# Fitting a minibinder to a helical surface of a DUF3450 protein

The target, a DUF3450 family protein from Acidobacteriota, posed a problem of mixed chemistry. Its site ran along helices where leucines and other nonpolar side chains lay among arginines, glutamates and glutamines. A binder had to cover the greasy patches without stripping water from charged groups and leaving them unpaired.

Target sequence: MKRLASLLCVWLATPLWAQSGDTVLLDVFRTQLELEKRLISAELSQLEKGQEDLRLACDRMLRLADDLLRTQRDGEDSATLTSRSGDLRRAEAEVAALIAGSQQLRATIVARRAVIEQLTAEVKRLEETLQTTGDDLSGRWQVAIEPGGLKGTFDLRLFGTLVSGVYELAGGWKGSLRGTLVGNTVRLERIDSQLGFVAVYTGRLEVRGGERRIEGTWQATNLAAGLPSAGTWLAQREAKK

Starting minibinder, 75 residues: SDDDEEAEELIKELKEILEESPDDPDINELIFRAVKRIKEAFKNSGSPESREVFRAARYAIQYLKLYKFEKKLKS

Predicted structure:
């Protein structure tokens, strides 16, 4: 997996839409889980049909048992008793064969339920991992931008690999943010409410003891005299209430 | 006798199945019919015919156990 994922990344430019390995794995496990659920549904239907066949066969067997008992009680000849015993024995064999078939199908269903439970747990684990990785970025961030000690907030939301949000920075600056999270690499375009596209922020998302932090650089898209054209930024996510 | 002991065991197993609460009238009817045949066969204990009927009842019990397991699988 890791070597194959690395080879694919080397062959492809890292596009904005590249999926993580966990995203691909989740899709594979969801597909397998759906197939297993369809198979167990068919097997449960087959088991139900087999139970109807067994019920009818058991009913026939018990009717033949009653015939044998009546033949015995009425004192009929030994040829008739032998014939009734043969009929009952054949009915017993049919029931035994249907029981064996149902037991084999039951074992298959029990094994498939175990597989479904495992796949359900793996899907849930991957969903939580991807949500935690995505939720590592979603939220309100206290940011510090250098040079100049510029402070404020980024309020970010992640949908898949796409990031959107809003910002407020000291000096009355506000606007929107959009970009991507690919692995732990964050790229944000700052779109000012008055000035438009003014900067690109790039950073690395890190988890430290349950805390979320971004460190990176920024570049201005618009060079202006007397203003910085590049620098660094640091963000820390606010704890959820 | 061996037949007495087998008849008692079969009835006990059928009673246990009934008491474990299937609310299915078709299953309850099968249980009552099986018990009736066991009681009739017991009157001629020791005969080959009675042993055949006891064996049929044992297969019916195996079916009833599978039926209960199937109900659990669907719930």
């Amino acid at each position: 997996m890791k070597r194959l994922a690395s080879l694919l990344c080397v062959w492809l430019a890292t596009p904005l839409w590249a999926q993580s390995g966990d995203t691909v794995l989740l899709d594979v496990f969801r597909t397998q889980l759906e197939l297993e659920k369809r198979l167990i549904s068919a097997e449960l239907s087959q088991l139900e049909k087999g139970q109807e066949d067994l019920r009818l066969a058991c009913d026939r067997m018990l009717r033949l048992a009653d015939d044998l008992l009546r033949t015995q009680r009425d004192g009929e000849d030994s040829a008739t008793l032998t014939s009734r015993s043969g009929d009952l024995r054949r009915a017993e064999a049919e029931v035994a064969a249907l029981i064996a078939g149902s037991q084999q199908l039951r074992a298959t269903i029990v094994a498939r339920r175990a597989v479904i439970e495992q796949l359900t747990a793996e899907v849930k684990r991957l969903e939580e991992t991807l949500q935690t990785t995505g939720d590592d970025l979603s939220g309100r961030w206290q940011v510090a931008i250098e040079p100049g000690g510029l402070k404020g907030t980024f309020d970010l939301r992640l949908f898949g690999t796409l990031v959107s949000g809003v910002y407020e920075l000291a000096g009355g600056w506000k606007g929107s943010l959009r970009g991507t999270l690919v692995g732990n690499t964050v790229r944000l375009e700052r779109i000012d409410s008055q000035l438009g596209f003014v900067a690109v922020y790039t950073g690395r998302l890190e988890v430290r003891g349950g805390e979320r932090r971004i460190e990176g650089t920024w570049q201005a898209t618009n060079l202006a005299a007397g203003l910085p054209s590049a620098g660094t930024w640091l963000a820390q996510r606010e704890a959820k209430k | 006798s061996d037949d007495d002991e087998e008849a008692e065991e079969l009835i006990k197993e059928l009673k246990e199945i009934l008491e474990e609460s299937p609310d299915d009238p078709d299953i309850n009817e099968l249980i009552f019919r099986a018990v009736k045949r066991i009681k009739e066969a017991f009157k001629n204990s020791g005969s080959p015919e009675s042993r055949e009927v006891f064996r049929a009842a044992r297969y019916a019990i195996q079916y009833l156990k599978l039926y209960k397991f199937e109900k659990k699988l669907k719930s």

All structures and effects described here came from computation, not from experiment. Each trial made one mutation in the binder and was compared with the reference, the best design up to that point.

## Trial 1: Tyr63Gln

The predicted effect of Tyr63Gln was strongly negative. Tyr63, on the binder's third helix, had rested against target Leu54, Arg55 and Cys58. Glutamine offered hydrogen bonding but no broad ring, so lost packing was a plausible cause. The variant could not be placed reliably on the target, and the starting design remained the reference.

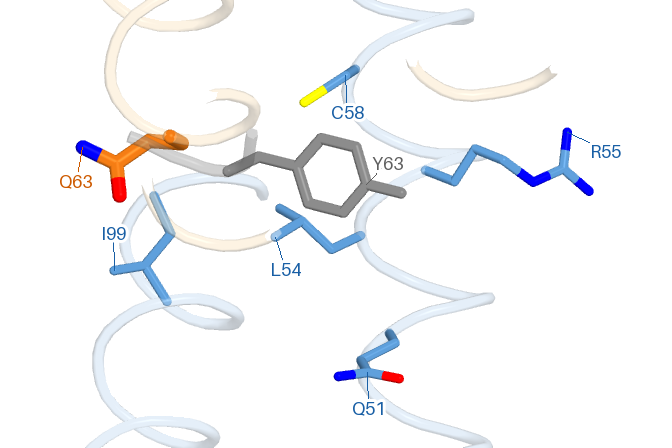
Tyr63Gln near target Leu54, Arg55 and Cys58, with the old side chain in gray, the new one in orange and target residues in blue. Each close-up shows one of several predicted models, with close polar atoms joined by dashes; the text goes by what most predictions agree on, which may be fewer bonds.

## Trial 2: Ala60Arg

With Ala60Arg, the design was predicted to bind far more weakly, and the mutation was dropped. Binder Ala60, also on helix 3, had only grazed target Cys58 and Met61. A long, charged side chain may have been too much for this largely nonpolar spot, although no dependable structure emerged to show it.

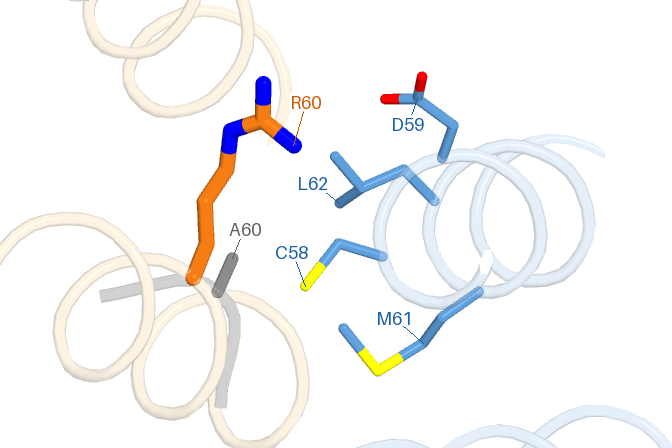
Ala60Arg beside target Cys58, Asp59, Met61 and Leu62.

## Trial 3: Tyr63Leu

Tyr63Leu had a large negative predicted effect and was discarded. The binding geometry became uncertain, as it had with glutamine. Hydrophobicity alone apparently could not replace the reach and flat face that tyrosine presented to target Leu54, Arg55 and Cys58.

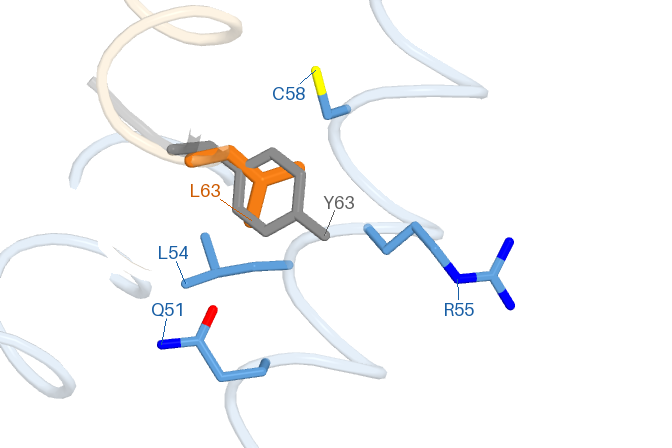
Tyr63Leu with target Gln51, Leu54, Arg55 and Cys58.

## Trial 4: Arg55Pro

The Arg55Pro variant was predicted to bind much more weakly, so the reference stood. Binder Arg55 had formed a salt bridge with target Glu92, despite lying near the positive target Arg89. Proline removed the charge and, lacking a backbone NH, could also have distorted helix 3. Either might have contributed, and the variant's placement was too uncertain to interpret.

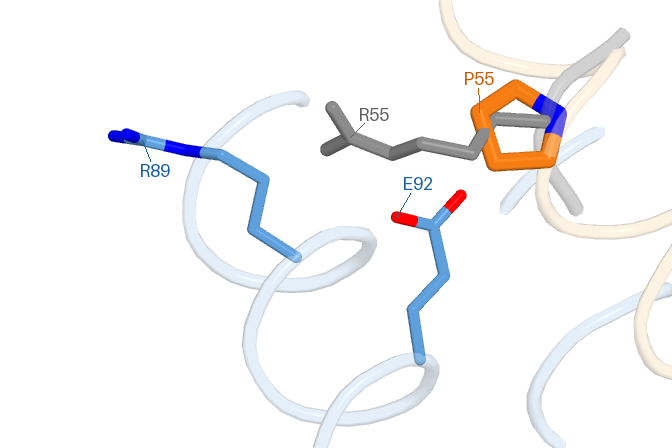
Arg55Pro opposite target Arg89 and Glu92.

## Trial 5: Ala60Gln

For Ala60Gln the predicted effect was positive, and this design became the reference. Where alanine had scarcely reached the target, glutamine packed against its Cys58 and Leu62. A neutral side chain of moderate length seemed to fill space that did not suit arginine.

Other contacts shifted too. Binder Glu52 gained packing against target Leu88, Arg89 and Glu92. On the binder's second helix, Leu30 lost contact with target Cys58 and Leu62, and Arg33 lost a hydrogen bond to the backbone of target Asp59. The benefit may therefore not have been purely local.

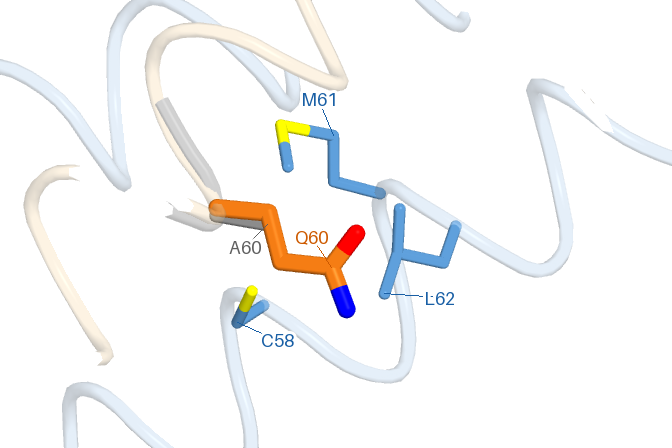
Ala60Gln next to target Cys58, Met61 and Leu62.

## Trial 6: Lys74Leu

Lys74Leu left predicted binding about the same and was not kept. At the end of binder helix 3, lysine's salt bridge with target Glu48 gave way to leucine packing against target Leu44. The two interactions appeared to be of similar worth, perhaps because water weakens ion pairs at the edge of an interface.

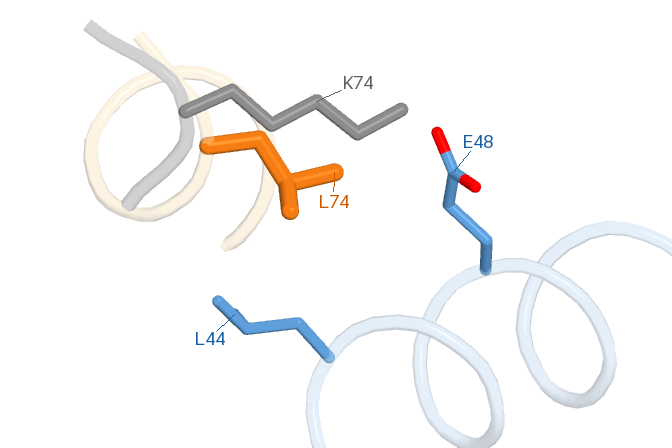
Lys74Leu near target Leu44 and Glu48.

## Trial 7: Glu52Gln

The predicted effect of Glu52Gln was neutral, and glutamate stayed. Early in helix 3, binder Glu52 had paired with target Arg89 while lying close to the like charge of target Glu92. Glutamine gave up both attraction and repulsion, kept contact with target Leu88 and formed hydrogen bonds with target Ser85. These changes plausibly cancelled.

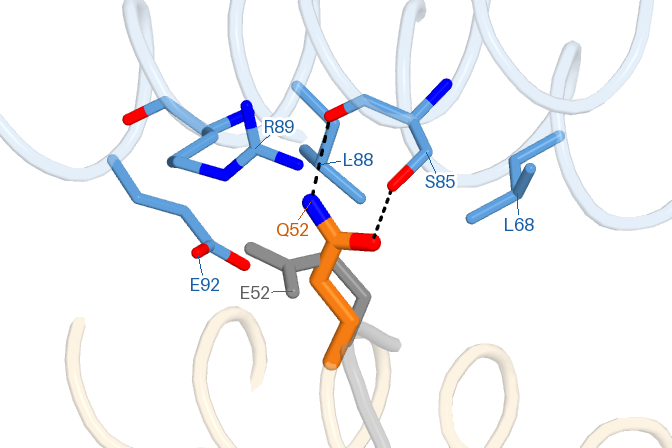
Glu52Gln among target Ser85, Leu88, Arg89 and Glu92.

## Trial 8: Glu52Met

Glu52Met was predicted to bind about as tightly as the reference, which was retained. Methionine lay against target Ser85, Leu88 and Arg89, but the salt bridge was gone, as was a hydrogen bond between binder Asn44 and target Gln72. Binder position 52 apparently tolerated flexible side chains whether charged, polar or nonpolar.

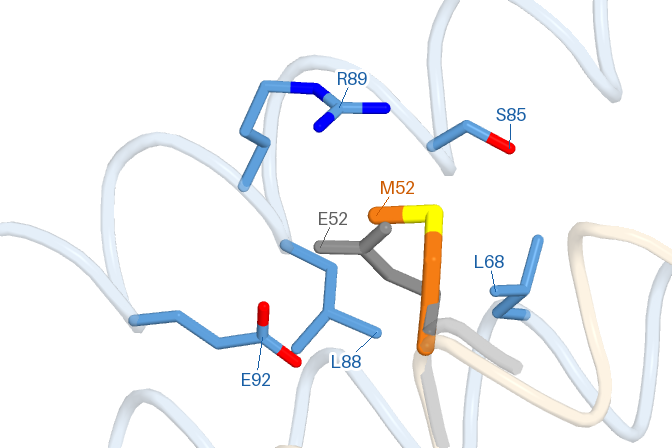
Glu52Met with target Ser85, Leu88, Arg89 and Glu92.

## Trial 9: Val53Glu

Val53Glu was strongly negative in its predicted effect and was rejected. Binder Val53 had made a nonpolar contact from helix 3 to target Leu69. Glutamate probably brought a charge where shedding water would be costly, though the variant yielded no trustworthy complex to confirm this.

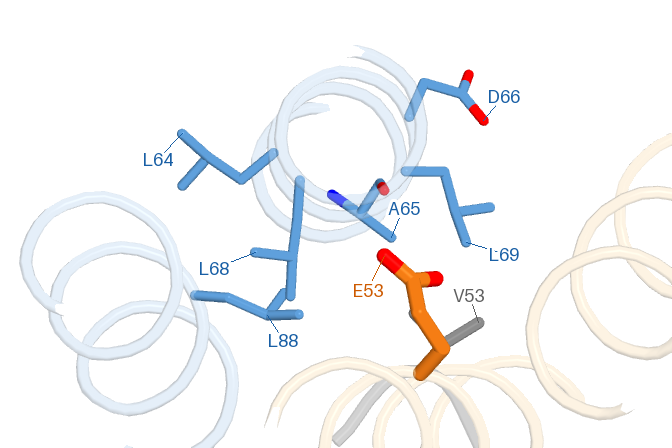
Val53Glu, overlaid on the reference's pose, near target Ala65, Leu68 and Leu69.

## Trial 10: Glu70Tyr

The design carrying Glu70Tyr was predicted to bind more tightly, and the mutation joined Ala60Gln in the reference. Late in helix 3, binder Glu70 had touched target Leu47 and Gln51. Tyrosine kept both contacts and added target Glu48, while binder Phe69 gained contact with target Leu47. The ring likely covered this patch better, and removing a negative charge near target Glu48 may also have helped.

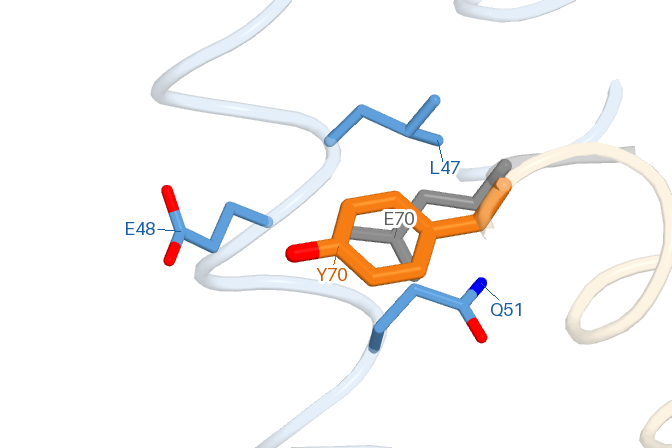
Glu70Tyr beside target Leu47, Glu48 and Gln51.

## Trial 11: Arg55Tyr

A large negative predicted effect followed Arg55Tyr, so arginine was kept. Tyrosine merely brushed target Glu92, where arginine had made a salt bridge. Binder Glu52 and Ala56 also lost their packing against that glutamate, and binder Asn44 lost its hydrogen bond to target Gln72. Since tyrosine fits a helix far better than proline, the two results together suggested that the ion pair itself mattered.

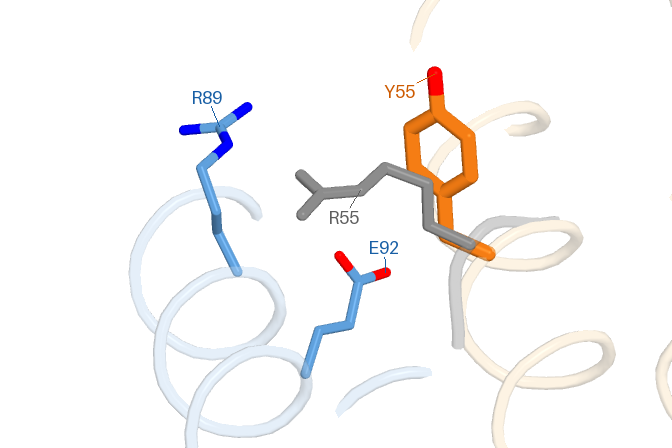
Arg55Tyr opposite target Arg89 and Glu92.

## Trial 12: Phe69Glu

Phe69Glu made little difference to predicted binding and was not carried forward. The ring on binder helix 3 had contacted target Leu47, Arg106 and Val110. Glutamate retained only Arg106 but formed a salt bridge with it, and the backbone of binder Leu73 gained a hydrogen bond to target Arg113. Polar gains seemed to offset the lost packing.

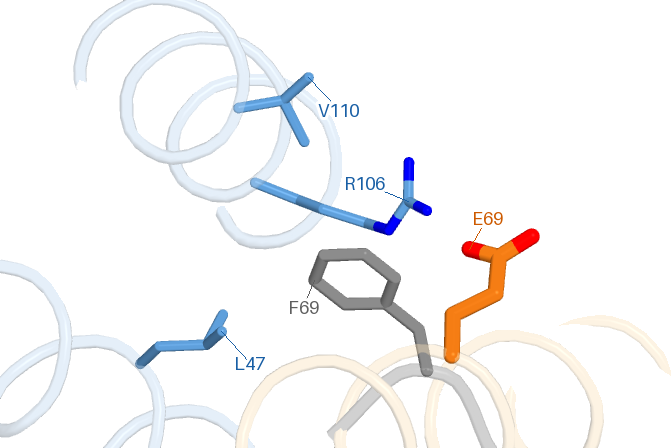
Phe69Glu near target Leu47, Arg106 and Val110.

## Trial 13: Tyr63Arg

With Tyr63Arg, the design was predicted to bind far more weakly and was set aside. Tyrosine had still been lying against target Leu54, Arg55 and Cys58, whereas the variant had no well-defined binding mode. Repulsion from target Arg55 was possible, but loss of the aromatic ring was the simpler explanation, since it also covered glutamine and leucine.

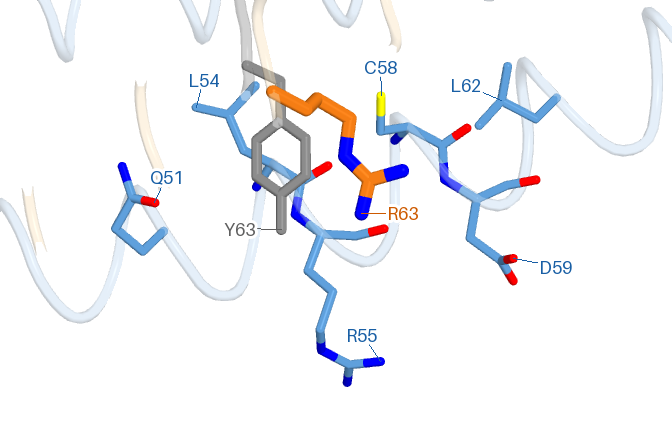
Tyr63Arg, overlaid on the reference's pose, with target Leu54, Arg55, Cys58 and Asp59.

## Trial 14: Glu52Trp

The predicted effect of Glu52Trp was sharply negative, leaving the reference in place. Tryptophan kept glutamate's contacts with target Leu88, Arg89 and Glu92 and added target Met61 and Leu68. Elsewhere, binder Asn44 lost its hold on target Gln72 and binder Glu40 left target Leu69, although binder Arg33 gained a salt bridge with target Asp59. The contacts alone did not explain so large a penalty. The rigid, bulky ring may have shifted the binder in a way that glutamine and methionine had not.

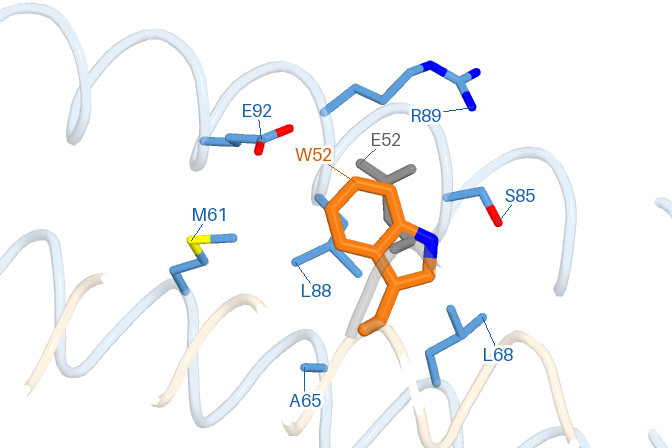
Glu52Trp among target Met61, Leu68, Leu88, Arg89 and Glu92.

## Trial 15: Glu49Phe

Predicted binding was essentially unchanged by Glu49Phe, which was not adopted. Near the start of binder helix 3, glutamate had touched target Leu68 and Gln72. Phenylalanine kept Leu68 and exchanged Gln72 for target Leu81 and Ser85, while binder Asn44 lost its hydrogen bond to target Gln72. The added nonpolar contact seemed only to balance these losses.

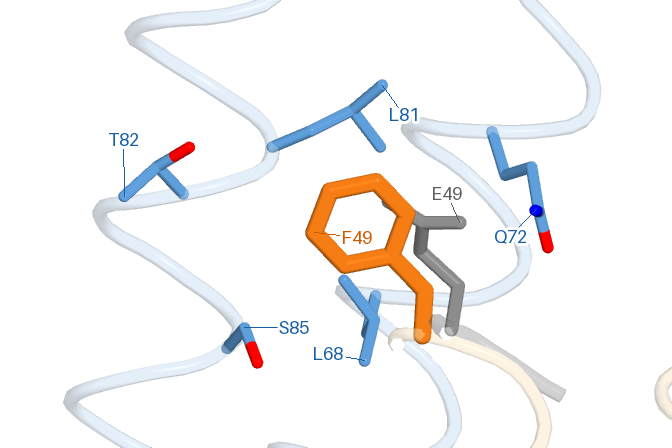
Glu49Phe beside target Leu68, Gln72, Leu81 and Ser85.

## The resulting design: Ala60Gln/Glu70Tyr

The best design overall carried Ala60Gln/Glu70Tyr. It was predicted to bind far more tightly than the starting design, and its interface was modelled with confidence.

Final sequence: SDDDEEAEELIKELKEILEESPDDPDINELIFRAVKRIKEAFKNSGSPESREVFRAARYQIQYLKLYKFYKKLKS

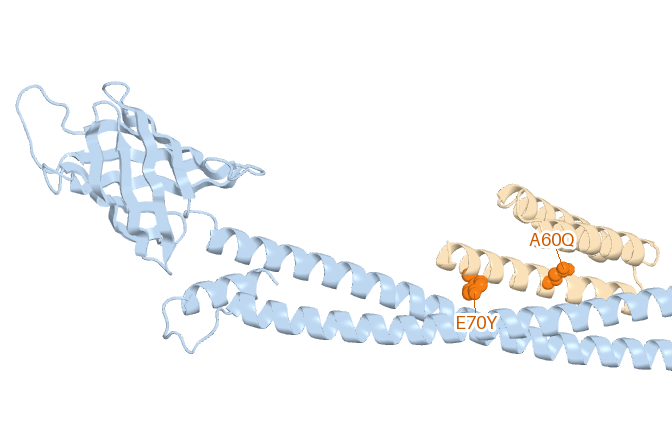
The whole final complex, with the target in pale blue, the binder in pale orange and the Ala60Gln/Glu70Tyr side chains as orange spheres.

## What the target wanted from a binder

The predictions favored an interface carried mainly by binder helix 3. Its sensitive positions called for aromatic Tyr63 against target Leu54, Arg55 and Cys58, positive Arg55 paired with target Glu92, and nonpolar Val53 against target Leu69. Neutral Gln60 reaching target Leu62 and aromatic Tyr70 over target Leu47, Glu48 and Gln51 improved predicted binding. Binder Tyr59 and Leu66 added packing, and binder Arg37 and Glu40 on helix 2 paired with target Asp66 and Arg73, respectively, though these four positions were never varied.

Binder positions 49, 69 and 74 each accepted a swap between charged and nonpolar side chains, and position 52 accepted flexible ones of moderate size. The predictions argued against tryptophan at 52, glutamate at 53, arginine at 60, and giving up either the charge at 55 or the ring at 63. They favored side chains matched to the local shape and charge over those that simply touched more of the target.